User: The target is 6,7-dimethyl-8-ribityllumazine synthase from Nitrososphaerota.

Target sequence: MKIAIVVAEFNQKITSRMYDVALETAKKLNLDVIHTSNVPGIFDMPLVIDKLLQRSDVDAVVTLGAVIKGQTKHDEVIAHSTARNIAKLSVKHQKPVSLGISGPGMQVRQAYARIRPVSENAVNAVFKVHNEIKEIEK

Starting antibody Fv, numbered sequentially along each chain: VH: QVQLVQSGAEVKKPGASVKVSCKASGYTFTAYDYNWMRQAPGQGLEWMGWIQTQNGKTTYADKFQGRVTFTLDTSISTAYMELSRLRSDDTAVYYCARQSIVRRSLDYWGQGTLVTVSS VL: DVVMTQSPLSLPVTLGQPASISCRSSQSLLNINGDAFVHWYLQKPGQSPQLLIYLDDERFSGVPDRFSGSGSGTDFTLKISRVEAEDVGVYYCMQTSQPPYTFGQGTKLEIK

Predicted starting complex, target first:
Amino acid sequence: MKIAIVVAEFNQKITSRMYDVALETAKKLNLDVIHTSNVPGIFDMPLVIDKLLQRSDVDAVVTLGAVIKGQTKHDEVIAHSTARNIAKLSVKHQKPVSLGISGPGMQVRQAYARIRPVSENAVNAVFKVHNEIKEIEK
Amino acid sequence: QVQLVQSGAEVKKPGASVKVSCKASGYTFTAYDYNWMRQAPGQGLEWMGWIQTQNGKTTYADKFQGRVTFTLDTSISTAYMELSRLRSDDTAVYYCARQSIVRRSLDYWGQGTLVTVSS
Amino acid sequence: DVVMTQSPLSLPVTLGQPASISCRSSQSLLNINGDAFVHWYLQKPGQSPQLLIYLDDERFSGVPDRFSGSGSGTDFTLKISRVEAEDVGVYYCMQTSQPPYTFGQGTKLEIK
Repeated sequence: MKIAIVVAEFNQKITSRMYDVALETAKKLNLDVIHTSNVPGIFDMPLVIDKLLQRSDVDAVVTLGAVIKGQTKHDEVIAHSTARNIAKLSVKHQKPVSLGISGPGMQVRQAYARIRPVSENAVNAVFKVHNEIKEIEK
Repeated sequence: QVQLVQSGAEVKKPGASVKVSCKASGYTFTAYDYNWMRQAPGQGLEWMGWIQTQNGKTTYADKFQGRVTFTLDTSISTAYMELSRLRSDDTAVYYCARQSIVRRSLDYWGQGTLVTVSS
Repeated sequence: DVVMTQSPLSLPVTLGQPASISCRSSQSLLNINGDAFVHWYLQKPGQSPQLLIYLDDERFSGVPDRFSGSGSGTDFTLKISRVEAEDVGVYYCMQTSQPPYTFGQGTKLEIK
């Protein structure tokens, strides 16, 4: 199973650690990470995800981001809008896209505490959904 | 455990070529990019260039352009640097390092390979 | 090309005392998120360089908390709160904002 990872540069000190956990988890599951894209913020993910999902060698996309309370006036709107667009892209391309985006509405301490569980769950999710789709298509 | 093990020291004559290997273990080789540096005796670190694992693209520092080639063998988790038309001022320790794609830092380095160029 | 200028180039320090190393870039290294692609390395005698600080002020895994980084878009500082014997070596700042990647000249830290 070949995956791409899309990482937000916004809150990069948090998201770079999320990326490390994602790589660790992918190795444990024997997943091939064949592409990593850096994007400025989570709002910039949908176009990149669409391009990656068009590739025949990409089975799934993992997103990694962090939305901390009070950093922008629109952080909750951006988080919900991005999640909706990601779900639409997943169905459009018939490939898993996981939401490794922590928040919205969290404090900085919570963002650091959530690095490991959010990142691990995002990688596990694409693995499990990929396998479930294969079972359905049998 | 993350490890990068380079090939052994080499002695070359001017005009020859050298190929240094950098074998990775303890992590997913293709999740990182690879940079090459050198350090002449008693001198600082000099960046030679990098190779991206996800697309095979290379970037070389201008002074090495036309003389250096980076390659990868992902089947054995190994990066290679070949420097041609060697001259005495190419005498240095050559390092490989893996680069975090997100942080862009060189987080683990090989032990270095001494290349001596003498007539 | 981005030039990285370190000072001092030689830094004798008494054990247990603080140390400070400066690095200045010829142009701003900030990204749009206010993070700088500046990293600090220590090369101990006879060893390869090891990463200490990445992204200006983040300690790499296993690096003691006596090491700290700070900076602006062009001026960066590595601090050691209490120098230990194992801290001896040459310190390099590095920018990876844009190719060609460049190092400072190095700062040799010695115990006096």

Model: All structures and binding outcomes here are computed predictions, not measurements.

User: Is complex formation with the target favoured or disfavoured by heavy R103->N?

Model: Neither; predicted formation is about the same. In CDR-H3, asparagine keeps the hydrogen bond to target S16. It gives up arginine's salt bridge to target D20 but also removes a positive charge near target R17, so the effects may cancel. The starting antibody remains the working design.

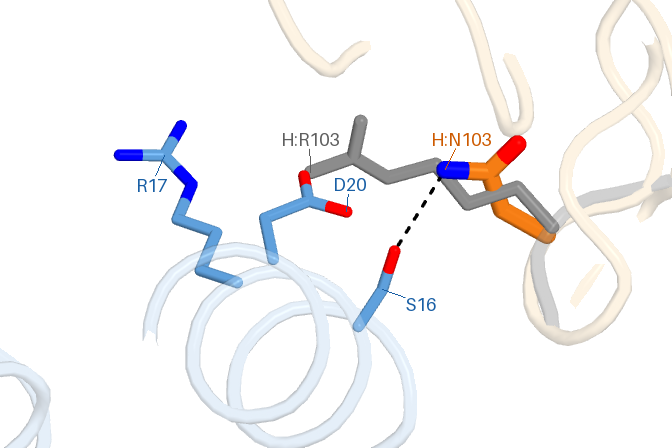
Heavy R103->N near target S16, R17 and D20, with the old side chain gray, the new one orange and target residues blue. Here and below, any dashes link polar atoms that lie close in one sampled model; some don't hold up in repeat predictions, and the text doesn't count them.

User: What's heavy Q54->N likely to do to binding?

Model: Likely enhance it. Both amides in CDR-H2 rest against target H35 and hydrogen-bond to the target T36 backbone. The shorter one may seat the antibody better: light D35 and E58 gain salt bridges to target K13, although heavy V102 loses a backbone hydrogen bond to target Q12. Heavy N54 joins the working design.

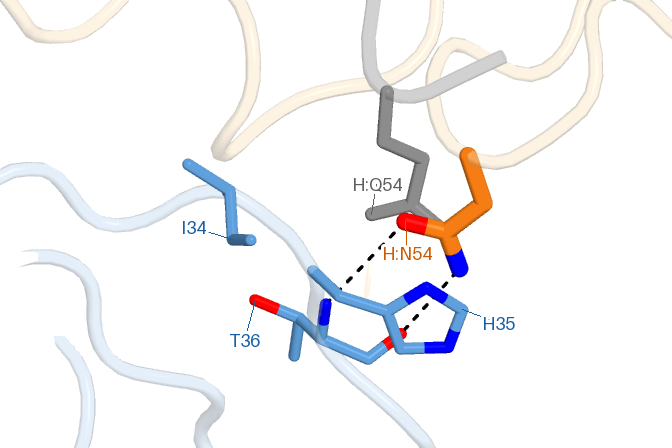
Heavy Q54->N near target I34, H35 and T36.

User: Does heavy A31->G + heavy S100->H make this a better binder?

Model: Yes, it is predicted to. Serine has no steady contact, whereas histidine lies against target helix residues S16 and Y19 and hydrogen-bonds to target D20. Glycine loses alanine's contact with target L23 but keeps the backbone hydrogen bond to target Y19. This mutant cannot separate the replacements, and both are carried forward.

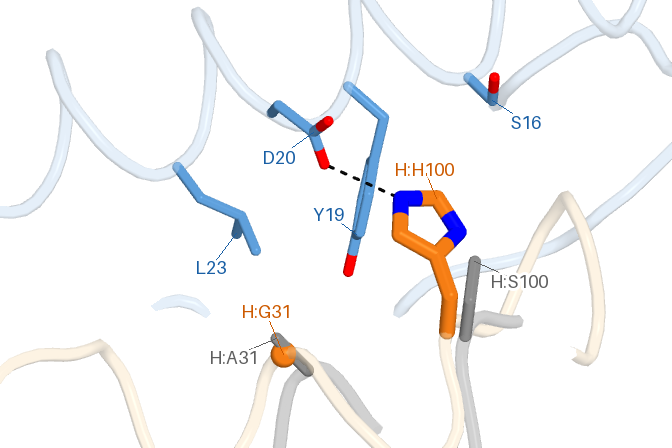
Heavy A31->G + heavy S100->H near target S16, Y19, D20 and L23.

User: Is the heavy N54->I mutant going to bind the target worse?

Model: Yes, worse, by prediction. Isoleucine still meets target H35, but its hydrocarbon side chain cannot hydrogen-bond to the target T36 backbone, which probably explains the drop. Heavy N54 stays.

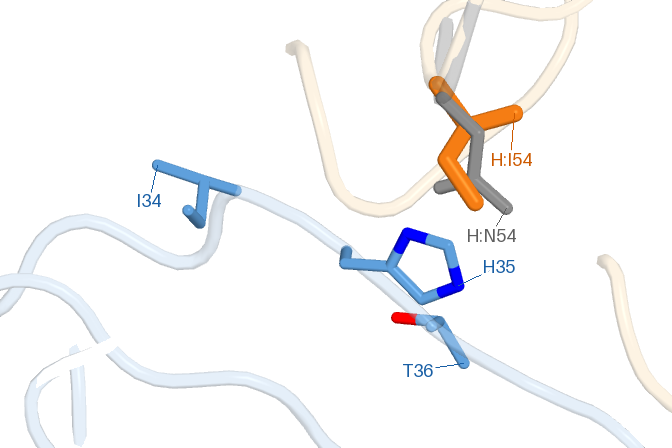
Heavy N54->I beside target I34, H35 and T36.

User: Is complex formation favoured or disfavoured by light Q98->K?

Model: Neither; modelled formation is essentially unaffected. Neither side chain at this CDR-L3 position steadily engages the target, so the added charge has no apparent partner. The working design is unchanged.

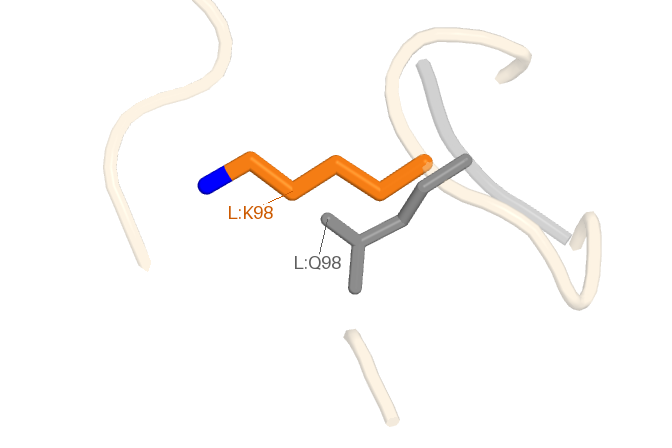
Light Q98->K, with no target residue close enough to draw.

User: What's heavy T28->I likely to do to binding?

Model: Likely enhance it. Threonine in CDR-H1 contacts target V33, while isoleucine also reaches target A26 and K27. The larger hydrophobic side chain probably covers this patch better, since even lysine offers a nonpolar stem. Heavy I28 enters the working design.

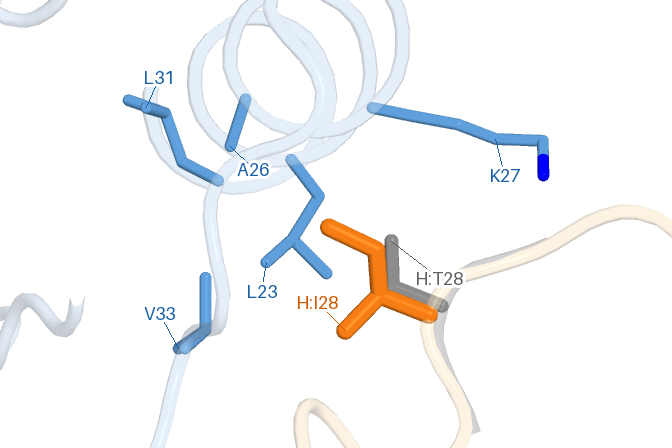
Heavy T28->I near target A26, K27 and V33.

User: Does light E58->D make this a better binder?

Model: No, it's predicted to be much the same. The shorter acid still touches target K13 and pairs with target R17, but loses the K13 salt bridge. Light D35 and D57 may compensate that lysine's charge well enough. Light E58 stays.

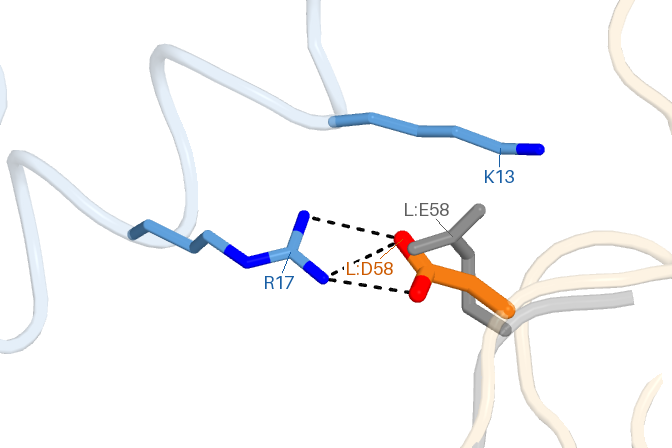
Light E58->D beside target K13 and R17.

User: Is the heavy H100->S mutant going to bind worse?

Model: Yes, worse, in the model. Restoring serine removes the packing against target S16 and Y19 and the hydrogen bond to target D20, and heavy I101 also loses touch with target Y19. Because heavy G31 remains, this isolates a benefit from histidine, which the working design keeps.

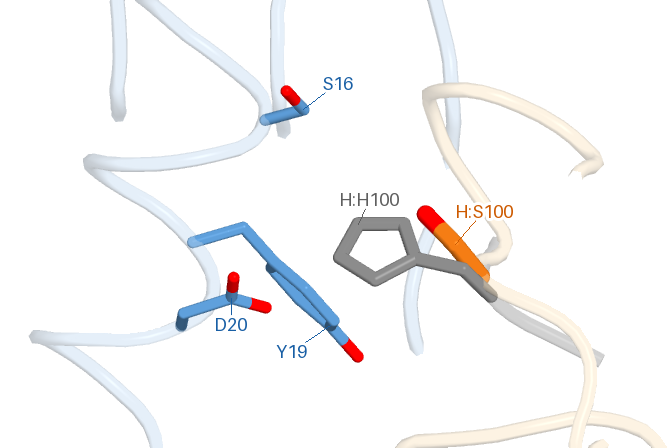
Heavy H100->S near target S16, Y19 and D20.

User: Is complex formation favoured or disfavoured by heavy Y27->S + heavy T30->A?

Model: Disfavoured, as computed. Heavy position 27 only grazes target K27 either way, while alanine lacks the hydroxyl that links heavy T30 to the target V33 backbone. Hydrogen bonds to target H35 and S16 also disappear elsewhere. Either replacement could be responsible, and neither is kept.

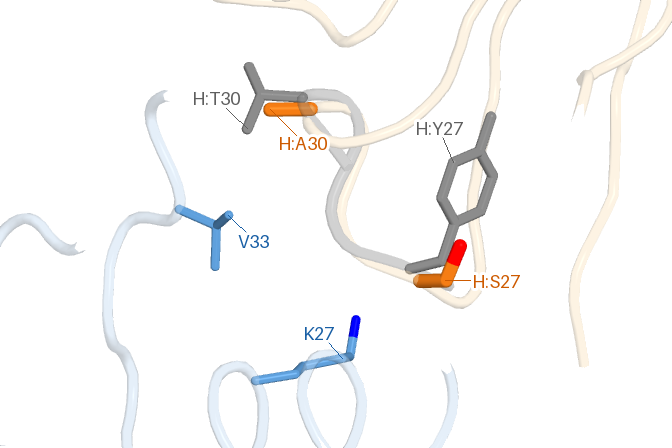
Heavy Y27->S + heavy T30->A near target K27 and V33.

User: What's heavy N54->S likely to do to binding?

Model: Likely nothing. Serine preserves the contact with target H35 and the hydrogen bond to the target T36 backbone. In the current working design, asparagine also hydrogen-bonds to target H35, but that bond appears dispensable. A short polar side chain seems sufficient, and heavy N54 stays.

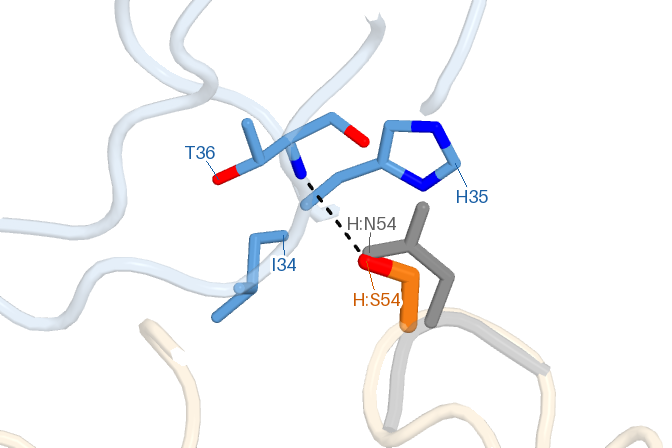
Heavy N54->S beside target I34, H35 and T36.

User: Does heavy V102->F make this a better binder?

Model: No, a worse one is predicted. Valine nestles among target V7, Q12, S16 and Y19. Phenylalanine trades packing at target Q12 and S16 for T36 and N38, while heavy H100 and I101 both lose contact with target Y19. The ring may be too bulky for CDR-H3 to settle as before, so valine stays.

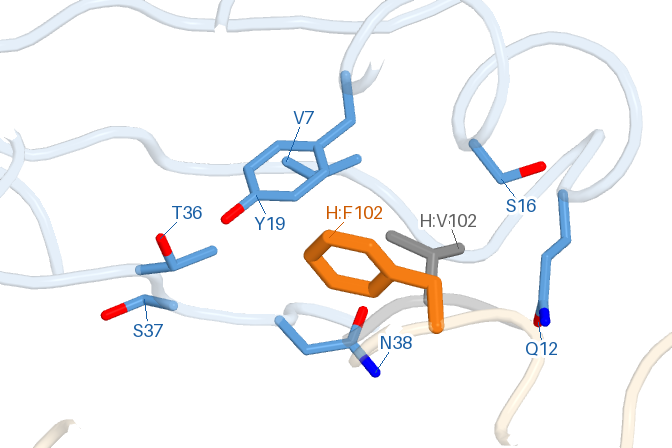
Heavy V102->F among target V7, Q12, S16, Y19, T36 and N38.

User: Is the heavy G31->R + heavy Y32->H mutant going to bind worse?

Model: Yes, far worse, by prediction. Arginine adds contacts with target L23, V33 and H35, but histidine only brushes target L23, where tyrosine sits snugly. Heavy I28 loses target A26, and heavy T30 and N54 lose hydrogen bonds to target V33 and H35, respectively. Crowding by arginine, loss of the larger ring, or both may outweigh the gains. Neither replacement is kept.

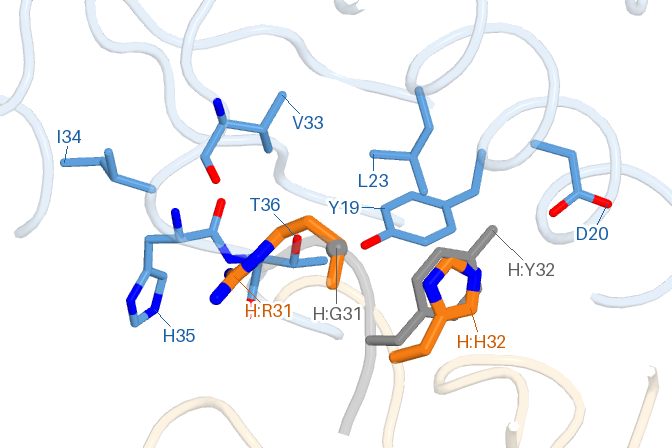
Heavy G31->R + heavy Y32->H near target Y19, L23, V33 and H35.

User: Is complex formation favoured or disfavoured by heavy R103->Q?

Model: Disfavoured in the prediction. Glutamine still touches target S16 but loses both the hydrogen bond to it and the salt bridge to target D20. The tolerated asparagine keeps that hydrogen bond, suggesting it matters, though that mutant comes from an earlier working design. Heavy R103 stays.

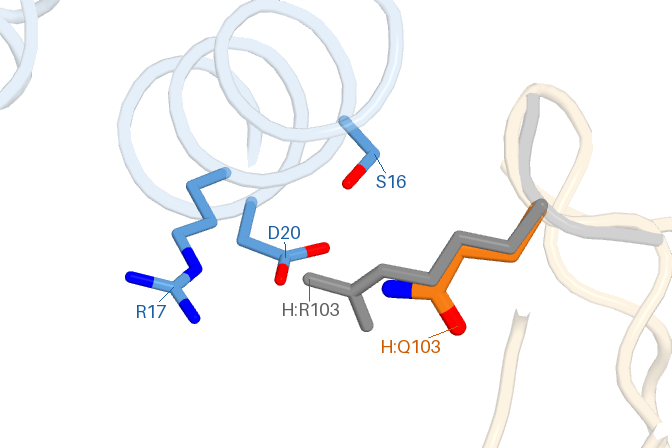
Heavy R103->Q beside target S16, R17 and D20.

User: What's heavy I28->T + heavy N54->Q likely to do to binding?

Model: Likely diminish it greatly. Threonine only skims the target patch around K27 and V33, and glutamine keeps the hydrogen bond to target T36 but not to H35. Heavy I101 and V102 also lose some packing. This agrees with the separate gains from heavy I28 and N54, and both stay.

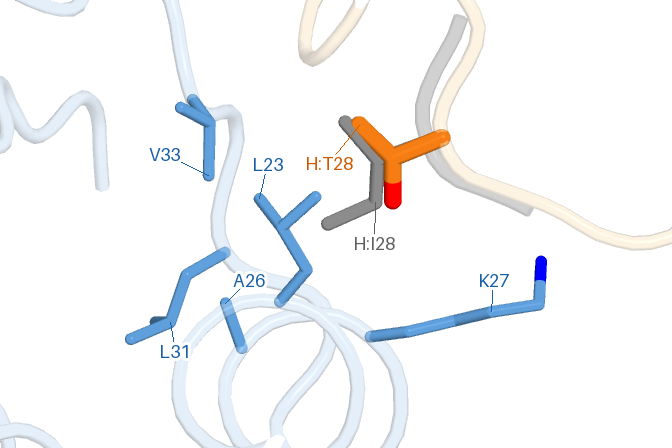
Heavy I28->T near target L23, A26, K27 and V33.

User: Does light N33->Q make this a better binder?

Model: No, it's expected to be about the same. Asparagine in CDR-L1 hydrogen-bonds to the target loop backbone at E9 and N11 and touches target F10. Glutamine loses those bonds but leans against both target E9 and F10, perhaps an even trade. Light N33 stays.

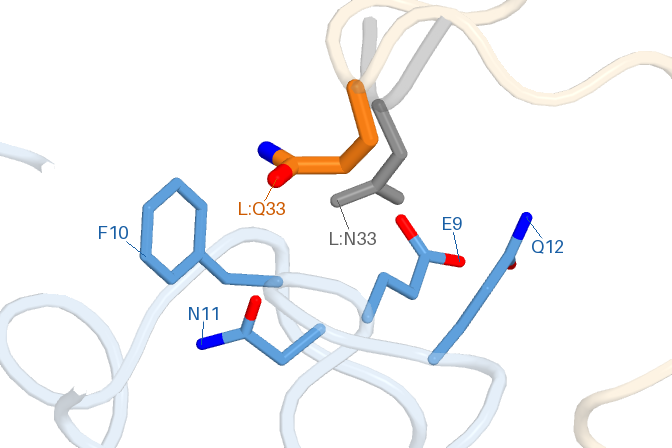
Light N33->Q beside target E9, F10, N11 and Q12.

User: Is the heavy Y27->D mutant going to bind worse?

Model: Yes, worse, as modelled. Both residues hardly reach target K27, so direct contacts don't explain it. Hydrogen bonds to target N11, S16 and H35 vanish elsewhere, hinting that tyrosine supports the shape of CDR-H1 and the antibody's seating. Heavy Y27 stays.

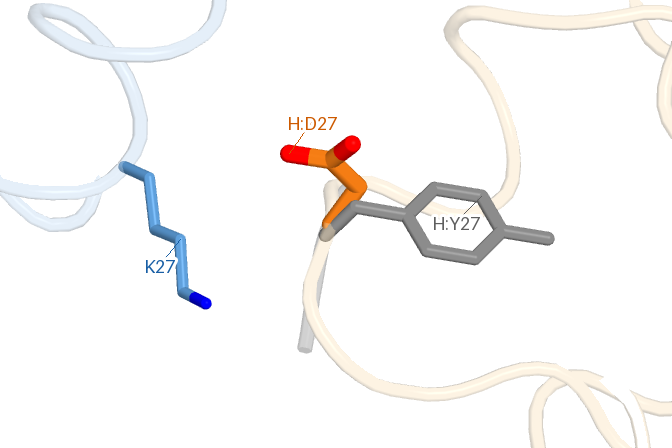
Heavy Y27->D near target K27.

User: Which design is best overall?

Model: The working design with heavy T28->I + A31->G + Q54->N + S100->H and an unchanged light chain. It is predicted to bind far better than the start, with a confidently modelled interface.

Final sequence: VH: QVQLVQSGAEVKKPGASVKVSCKASGYIFTGYDYNWMRQAPGQGLEWMGWIQTNNGKTTYADKFQGRVTFTLDTSISTAYMELSRLRSDDTAVYYCARQHIVRRSLDYWGQGTLVTVSS VL: DVVMTQSPLSLPVTLGQPASISCRSSQSLLNINGDAFVHWYLQKPGQSPQLLIYLDDERFSGVPDRFSGSGSGTDFTLKISRVEAEDVGVYYCMQTSQPPYTFGQGTKLEIK

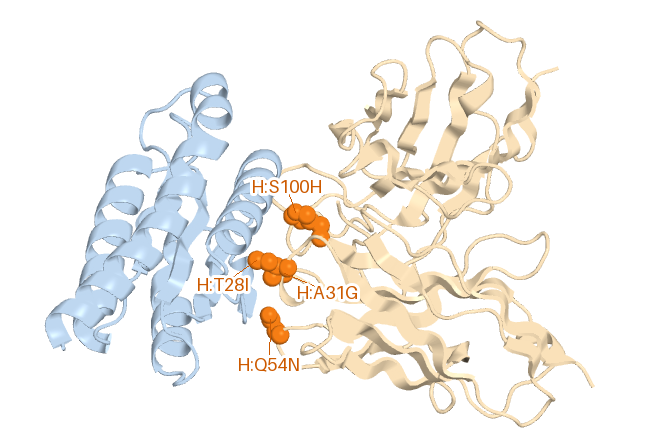
The final complex, with the target pale blue, the binder pale orange and side chains that differ from the start as orange spheres.

User: What does this target want from a binder?

Model: The predictions favour a close CDR-H3 fit around target S16, Y19 and D20: histidine at heavy 100 for packing and hydrogen bonding, compact valine at heavy 102, and a side chain at heavy 103 that hydrogen-bonds to target S16. They also favour hydrophobic isoleucine at heavy 28 against target A26, K27 and V33, and a short polar residue at heavy 54 for the target T36 backbone.

Light D35, D57 and E58 complement target K13 and R17, and the light chain tolerates the conservative replacements tried at 33 and 58.

The predictions argue against phenylalanine at heavy 102, serine at heavy 100, isoleucine at heavy 54, glutamine at heavy 54 or 103, and aspartate in place of heavy Y27. They also favour keeping heavy T30, G31 and Y32, though that evidence comes only from paired replacements.